A tyrosine on one of the target's strands is the landmark of this site, with side chains from both CDR1 and CDR2 of the starting binder gathered against it. The target is an adenine deaminase from Gammaproteobacteria, possibly just one domain of it, and the binder is a 117-residue nanobody. All structures here are models, so every effect on binding is a prediction and not a measurement.

Target sequence: MNNSINHKFHHISRAEYQELLAVSRGDAVADYIIDNVSILDLINGGEISGPIVIKGRYIAGVGAEYADAPALQRIDARGATAVPGVY

Starting nanobody: QVQLAESGGGLVQPGGSLRLSCSASGGDGEILLMGWYRQAPGKQRELVASIFDGVLIITNYADSVKGRFTISRDNVEKRVYLEMNNLKPEDTAVYYCNAKVKGRNYWGQGTQVTVSS

In silico complex, binder last:
Amino acid sequence: MNNSINHKFHHISRAEYQELLAVSRGDAVADYIIDNVSILDLINGGEISGPIVIKGRYIAGVGAEYADAPALQRIDARGATAVPGVY
Amino acid sequence: QVQLAESGGGLVQPGGSLRLSCSASGGDGEILLMGWYRQAPGKQRELVASIFDGVLIITNYADSVKGRFTISRDNVEKRVYLEMNNLKPEDTAVYYCNAKVKGRNYWGQGTQVTVSS
């Protein structure tokens, strides 16, 4: 799963990384899960469809396996394509 | 504890425009999910527009306002805006700013928008 994360754009602490992994595994509650959303996959081409799982400033996971995952807030994006934020 | 304050409501003629503003203050940490809801007399409060602005930016609109309303955000000033164009009588309502933080909802006191000839 996590053979690469986006370290080159942000310094991630060991604690943040452990928490991100816990959310990704389903062992902790996400901050946000965004349903019915797509993001552009610049690495593999095409789009990656949600749900998109967010913890802090990071994406913890994407995919249908997160349909029932716990989160503090869920958002129905109604088919929108997500745009990268400036953080 | 988050506090929200709306402004920009008023009386306009059909086809007119208004811009609502909401400022957020208080609380600890960032507010990533904000939006506008409205409630007409005798109706339930309904979503008008929302914006998630974090690692991703995602906007949502009610079908009845798509193409006429635009939500935007200024994270530096912790403000959210609703640009309302081509207003119709059915847009008449009290408009509420909303923020969702750590599973909790915070609401402003509302600003009246009246679209009438």
């Amino acid at each position: 799963m996590n053979n690469s994360i986006n370290h080159k754009f942000h310094h991630i602490s060991r604690a943040e990384y452990q928490e991100l992994l816990a959310v990704s595994r389903g062992d902790a509650v996400a901050d946000y899960i965004i349903d019915n959303v797509s993001i552009l996959d610049l690495i593999n081409g095409g789009e990656i469809s949600g749900p998109i799982v967010i913890k802090g400033r990071y994406i913890a996971g994407v995919g249908a396996e997160y349909a029932d995952a716990p989160a503090l807030q869920r958002i129905d994006a109604r088919g929108a394509t997500a745009v990268p934020g400036v953080y | 504890q988050v506090q929200l304050a709306e402004s920009g409501g008023g009386l306009v003629q059909p086809g007119g425009s208004l811009r609502l503003s909401c400022s957020a203050s208080g609380g600890d940490g960032e507010i990533l999910l904000m939006g506008w809801y409205r409630q007409a007399p005798g109706k339930q409060r309904e979503l008008v527009a929302s914006i998630f602005d974090g690692v991703l930016i995602i906007t949502n609109y009610a079908d009845s306002v798509k193409g006429r309303f635009t939500i935007s955000r200024d994270n530096v000033e912790k403000r959210v805006y609703l640009e309302m164009n081509n207003l119709k009588p059915e847009d008449t309502a009290v408009y509420y700013c909303n923020a969702k933080v750590k599973g909790r909802n915070y609401w402003g006191q509302g600003t009246q928008v009246t679209v009438s000839s």

Numbering is sequential along each chain, with no antibody scheme. At the outset, the binder's CDR2 lies across a hydrophobic patch and forms backbone hydrogen bonds with the target's Val83 and Gly85, while CDR3 reaches the target's Gln73. Each mutant is built on and compared with the template, the best design so far.

## Mutant 1: CDR1, CDR2 and CDR3

The predicted effect of L32I/L33R/L56A/K102R is strongly negative, and the starting design remains the template. The mutant has no reliable docking position. In the template, the binder's Leu33 rests on the target's Tyr32, Gln73 and Ile75, and its Leu56 nestles among the target's Ile39, Ile52, Ile59 and Ala82. Charging the first and shortening the second could each spoil greasy contacts, but neither change is tested alone.

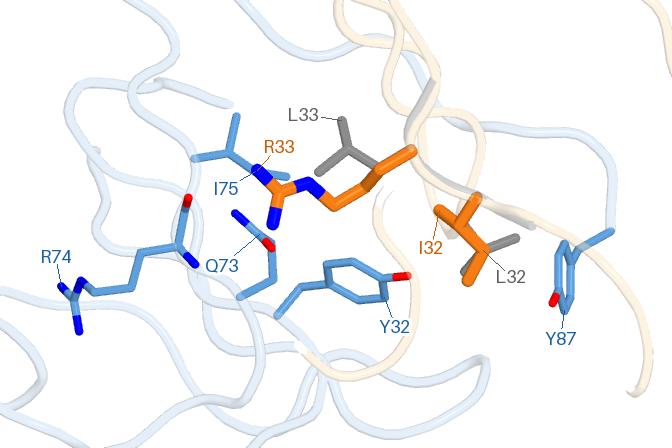
L33R and L32I, laid onto the earlier design's pose, near the target's Tyr32, Gln73 and Ile75, with old side chains gray, new ones orange and target residues blue. In every panel, a dashed line is a polar contact in that particular model; the discussion ignores those that don't recur across predictions.

## Mutant 2: position 59

T59W has a positive predicted effect and enters the template. The binder's threonine only grazes the target's Ala80, whereas tryptophan reaches Val83. The broad ring probably covers extra hydrophobic surface, enough to outweigh a lost contact between the binder's Phe52 and the target's Ile75.

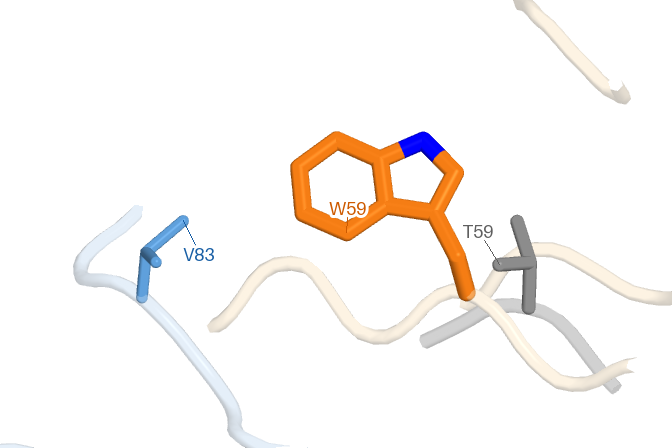
T59W beside the target's Val83.

## Mutant 3: positions 53 and 55

For D53E/V55Q the predicted effect is positive, and both changes are carried forward. Binder position 53 stays peripheral with either acid. Gln55 keeps valine's backbone hydrogen bond to the target's Gly85 and adds one to Arg57. It also extends its packing to the target's Tyr58 and Tyr87, and hydrogen-bonds to the backbone of Ile59. A longer side chain with an amide tip seems suited to this exposed backbone, although the pair cannot assign credit.

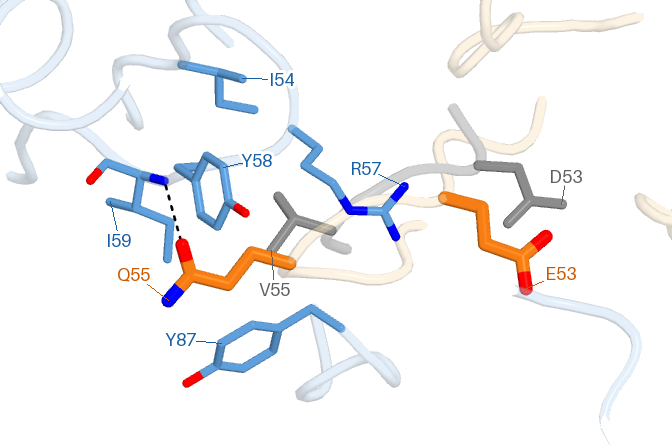
V55Q and D53E with the target's Arg57, Tyr58, Ile59 and Tyr87.

## Mutant 4: all three loops

L33I/F52W/V101R/R104K gives a strongly negative predicted effect and is dropped. No convincing complex emerges. The template's Leu33 and Phe52 both lean on the target's Tyr32, so new branching and a larger ring may crowd it. The CDR3 changes lie near the target's Gln73, to which the binder's Arg104 makes a backbone hydrogen bond, and could also contribute.

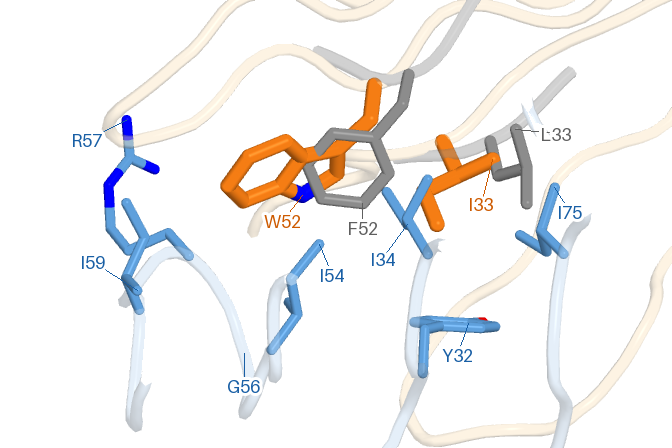
F52W and L33I near the target's Tyr32, Ile54 and Ile75.

## Mutant 5: position 33

With L33H the predicted effect is neutral, so the template stands. Histidine touches the target's Tyr32 and Ile75 just as leucine does, and the binder's Phe52 regains a contact with the target's Ile34. A flat, moderately polar ring can apparently do leucine's job here.

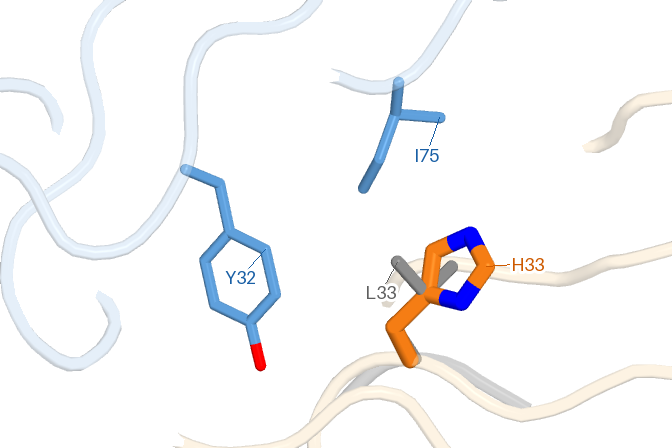
L33H against the target's Tyr32 and Ile75.

## Mutant 6: positions 52 and 59

F52Y/W59T is neutral in its predicted effect and is not adopted. The binder's Tyr52 keeps the ring contacts with the target's Tyr32 and Ile54 and adds a hydrogen bond to the backbone of Gly56. Returning to threonine gives up the target's Val83, and a salt bridge from the binder's Asp63 to the target's Arg78 also disappears. Gains and losses may cancel.

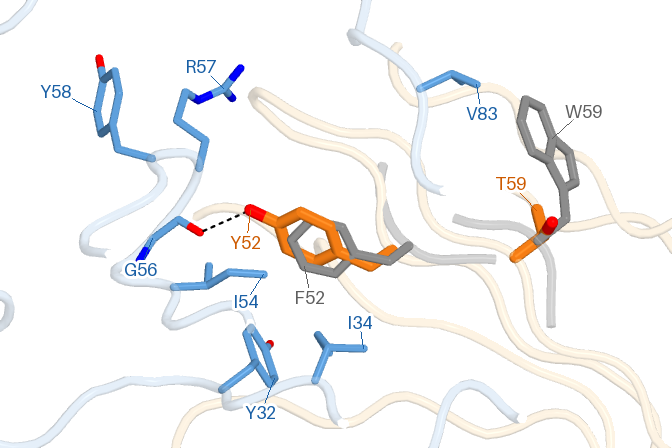
F52Y and W59T with the target's Tyr32, Ile54, Gly56 and Val83.

## Mutant 7: CDR1 and CDR2

The predicted effect of L32F/L33H/F52Y/W59T is positive, making this the new template, with Glu53 and Gln55 retained. The binder's Phe32 lies against the target's Gly56 and Arg57, where leucine met only Arg57. Its Tyr52 now hydrogen-bonds to the backbone of both. His33 keeps leucine's contacts, while Thr59 again leaves the target's Val83.

The other changes were neutral in mutants 5 and 6, which points to Phe32, whose flat face suits a glycine and an arginine. It is never added alone, however, so the benefit may need the combination.

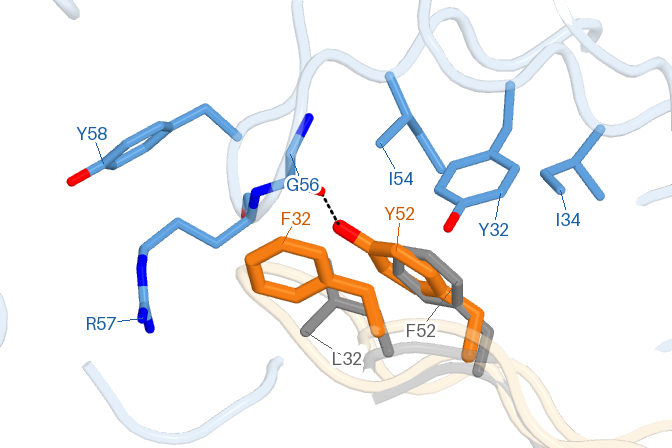
F52Y and L32F near the target's Tyr32, Ile54, Gly56 and Arg57.

## Mutant 8: position 57

I57W has a negative predicted effect, and isoleucine stays. Tryptophan preserves the backbone hydrogen bond to the target's Val83 and the packing on Gly85, and even adds Val86. The contacts do not explain the loss, a reminder that touching more of the target need not help.

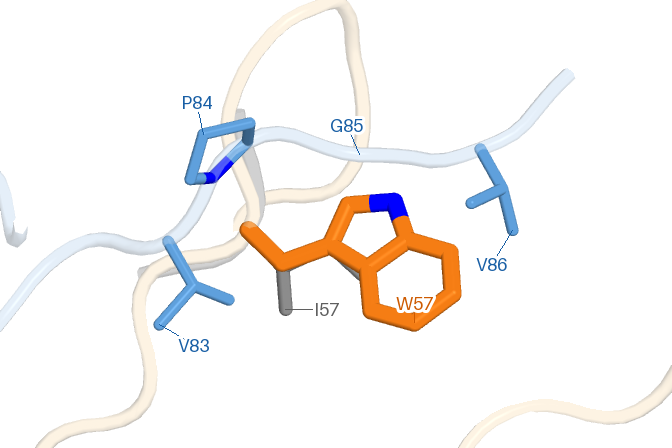
I57W along the target's Val83, Pro84, Gly85 and Val86.

## Mutant 9: positions 32, 56, 57 and 100

For F32L/L56V/I57K/K100R, the predicted effect is strongly negative and the template is kept. The binder's Val56 no longer reaches the target's Ile39 or Ile52. Its Lys57 keeps the backbone bond but shifts its packing from the target's Gly85 to Val83, and its Arg100 lets go of the target's Ile75. Leu32 keeps phenylalanine's partners, though Tyr52 loses its bond to the target's Arg57. Thinner hydrophobic packing is a plausible cause, with no single change isolated.

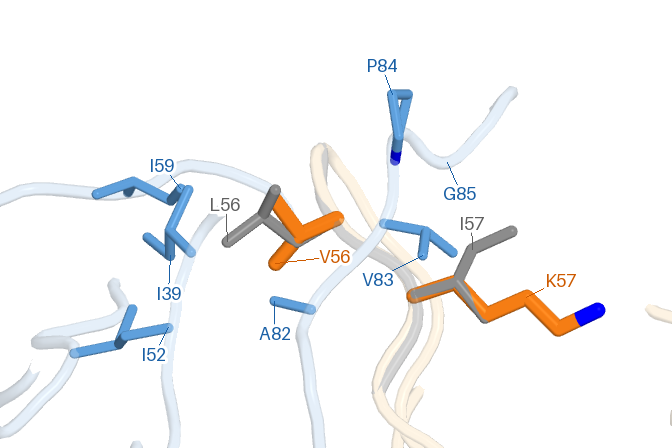
L56V and I57K near the target's Ile39, Ile52, Ile59, Ala82 and Val83.

## Mutant 10: positions 32, 52, 54 and 57

F32M/Y52F/G54F/I57Y is strongly negative in predicted effect and is set aside. The model cannot place it with confidence. It removes the ring at binder position 32 and the hydroxyl at 52, both directed at the target's Gly56 and Arg57. It also adds bulk at 57 and at 54, where glycine skims the target's Arg57 and Gly85 to Tyr87. Any of these could be responsible.

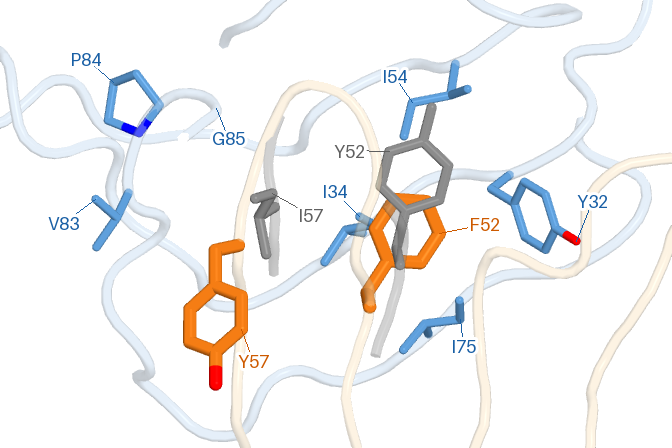
Y52F and I57Y with the target's Tyr32, Ile54, Val83 and Gly85.

## Mutant 11: position 55

Q55L brings a negative predicted effect, so glutamine remains. Leucine holds the backbone bonds to the target's Arg57 and Gly85 and still touches Tyr58. It loses the packing on Ile59 and Tyr87 and has no amide to bond with the Ile59 backbone. Similar bulk is apparently not enough without glutamine's reach and polarity.

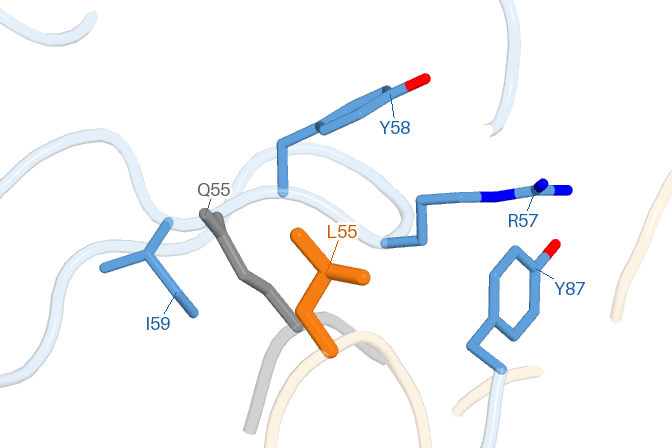
Q55L among the target's Arg57, Tyr58, Ile59 and Tyr87.

## Mutant 12: positions 32, 54, 58 and 103

The predicted effect of F32W/G54F/I58L/G103Q is strongly negative, leaving the template as it is. No dependable pose is found. The binder's Ile58 normally fits against the target's Ile34 and Ala82, and its Gly103 makes a backbone bond to Gln73. Reshaping that isoleucine, enlarging the ring at 32 and replacing two glycines all risk a poor fit, and their effects cannot be separated.

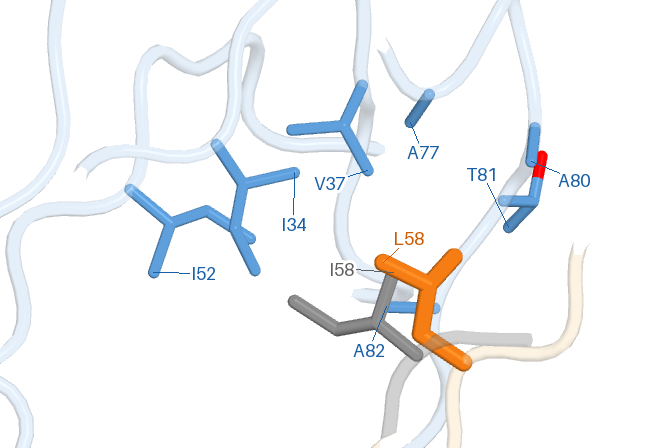
I58L near the target's Ile34, Val37, Ala77 and Ala82.

## Mutant 13: positions 100 and 103

With K100V/G103M the predicted effect is strongly negative, and neither change is kept. The binding position becomes uncertain. In the template, the binder's Lys100 makes a backbone bond to the target's Tyr32 and lies along Gln73 and Ile75. Valine may be too short to replace it, and methionine may disturb the backbone shape that lets Gly103 bond to the target's Gln73.

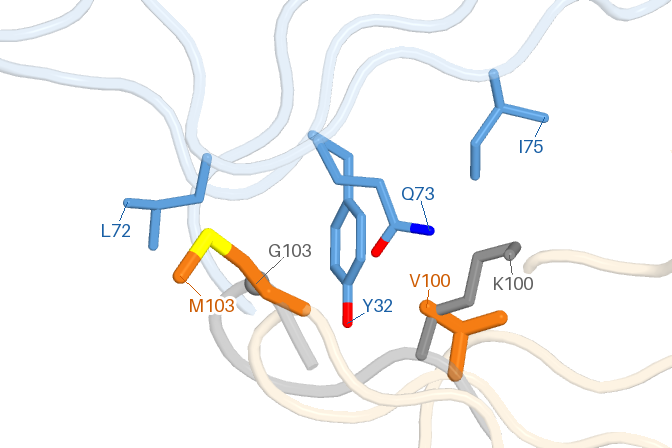
K100V and G103M beside the target's Tyr32, Leu72, Gln73 and Ile75.

## Mutant 14: positions 54 and 105

G54T/N105Y has a strongly negative predicted effect and is discarded. It yields no trustworthy pose, although the binder's Gly54 and Asn105 only brush the target in the template. Every replacement of Gly54 has now accompanied a lost pose, suggesting that CDR2 needs glycine's small size or backbone freedom. Each came with other changes, so this remains an inference.

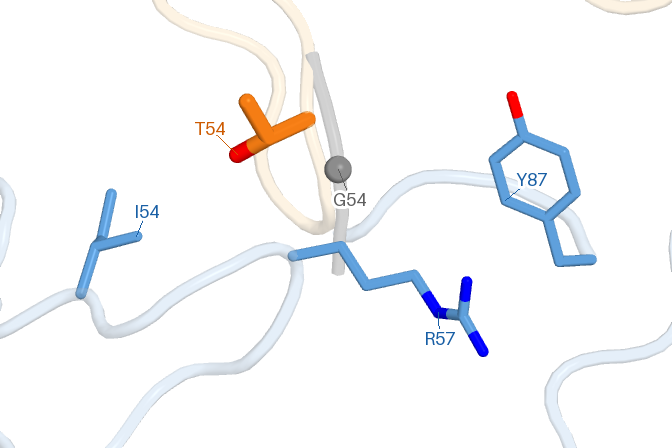
G54T near the target's Ile54, Arg57 and Tyr87.

## Mutant 15: position 55

The predicted effect of Q55V is strongly negative, and the template holds. Valine keeps only the packing on the target's Ile59 and the backbone bond to Gly85. The losses spread: the binder's Tyr52 gives up its bonds to the target's Gly56 and Arg57, and its Leu56 leaves the target's Ile39. This single change suggests that glutamine helps seat the whole loop, which leucine does less well and the shorter valine poorly.

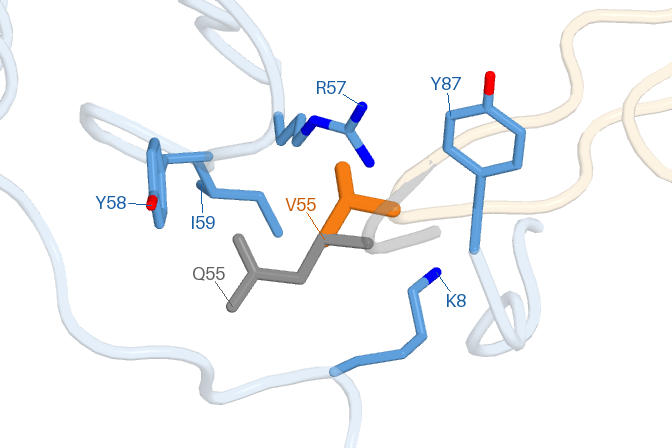
Q55V with the target's Arg57, Tyr58, Ile59 and Tyr87.

## Mutant 16: CDR2 and CDR3

Y52V/L56A/T59V/G103S gives a strongly negative predicted effect and is not carried forward. The binder's Val52 hardly reaches the target's Ile54, its Ala56 retains only the target's Ile59, and its Val59 stays peripheral. Ser103 trades the bond to the target's Gln73 for contact with Leu72. New contacts from the binder's Lys102, including a salt bridge to the target's Asp31, apparently cannot offset the hollowed CDR2 interface.

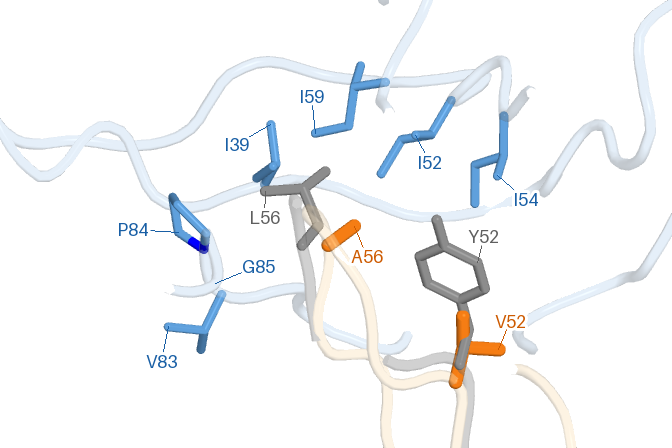
L56A and Y52V near the target's Ile39, Ile52, Ile54 and Ile59.

## The final design

The best design is mutant 7, which differs from the start by L32F/L33H/F52Y/D53E/V55Q. Its predicted effect relative to the start is strongly positive, and its interface is modeled with confidence.

Final nanobody: QVQLAESGGGLVQPGGSLRLSCSASGGDGEIFHMGWYRQAPGKQRELVASIYEGQLIITNYADSVKGRFTISRDNVEKRVYLEMNNLKPEDTAVYYCNAKVKGRNYWGQGTQVTVSS

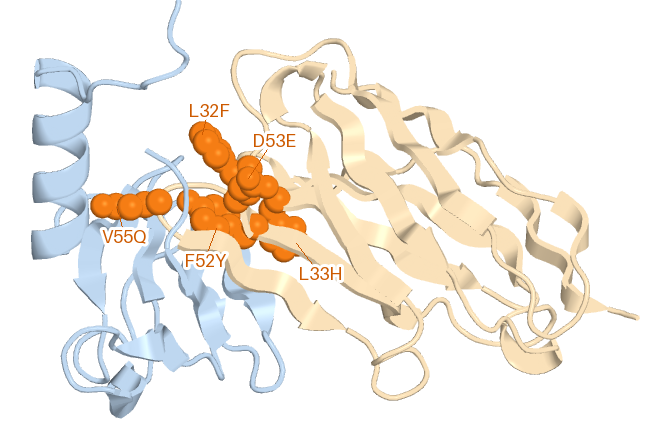
The final complex, with the target pale blue, the binder pale orange and side chains that differ from the start as orange spheres.

## What the predictions favor

CDR2 carries most of the interface, and the clearest preference is glutamine at binder position 55, reaching the backbone of the target's Ile59. The models also favor leucine at 56 in the target's isoleucine-rich patch, isoleucine at 57 along Val83 and Gly85, and isoleucine at 58 against Ile34 and Ala82. Tryptophan at 59 helps an early template but is dispensable.

Phenylalanine at binder position 32 and tyrosine at 52 are favored together against the target's Gly56 and Arg57, while 33 accepts leucine or histidine. The binder's Lys100 and Gly103 hold the target's Tyr32 and Gln73 through backbone bonds. Its Asn60 bonds to the target's Asp76 backbone, and its Glu30 and Asp63 form salt bridges with Arg57 and Arg78, though these three binder residues were never varied.

The predictions argue directly against leucine or valine at binder position 55 and tryptophan at 57. Less certainly, because the evidence comes from combined changes, they argue against shrinking Tyr52 or Leu56 and against replacing Gly54, Lys100 or Gly103.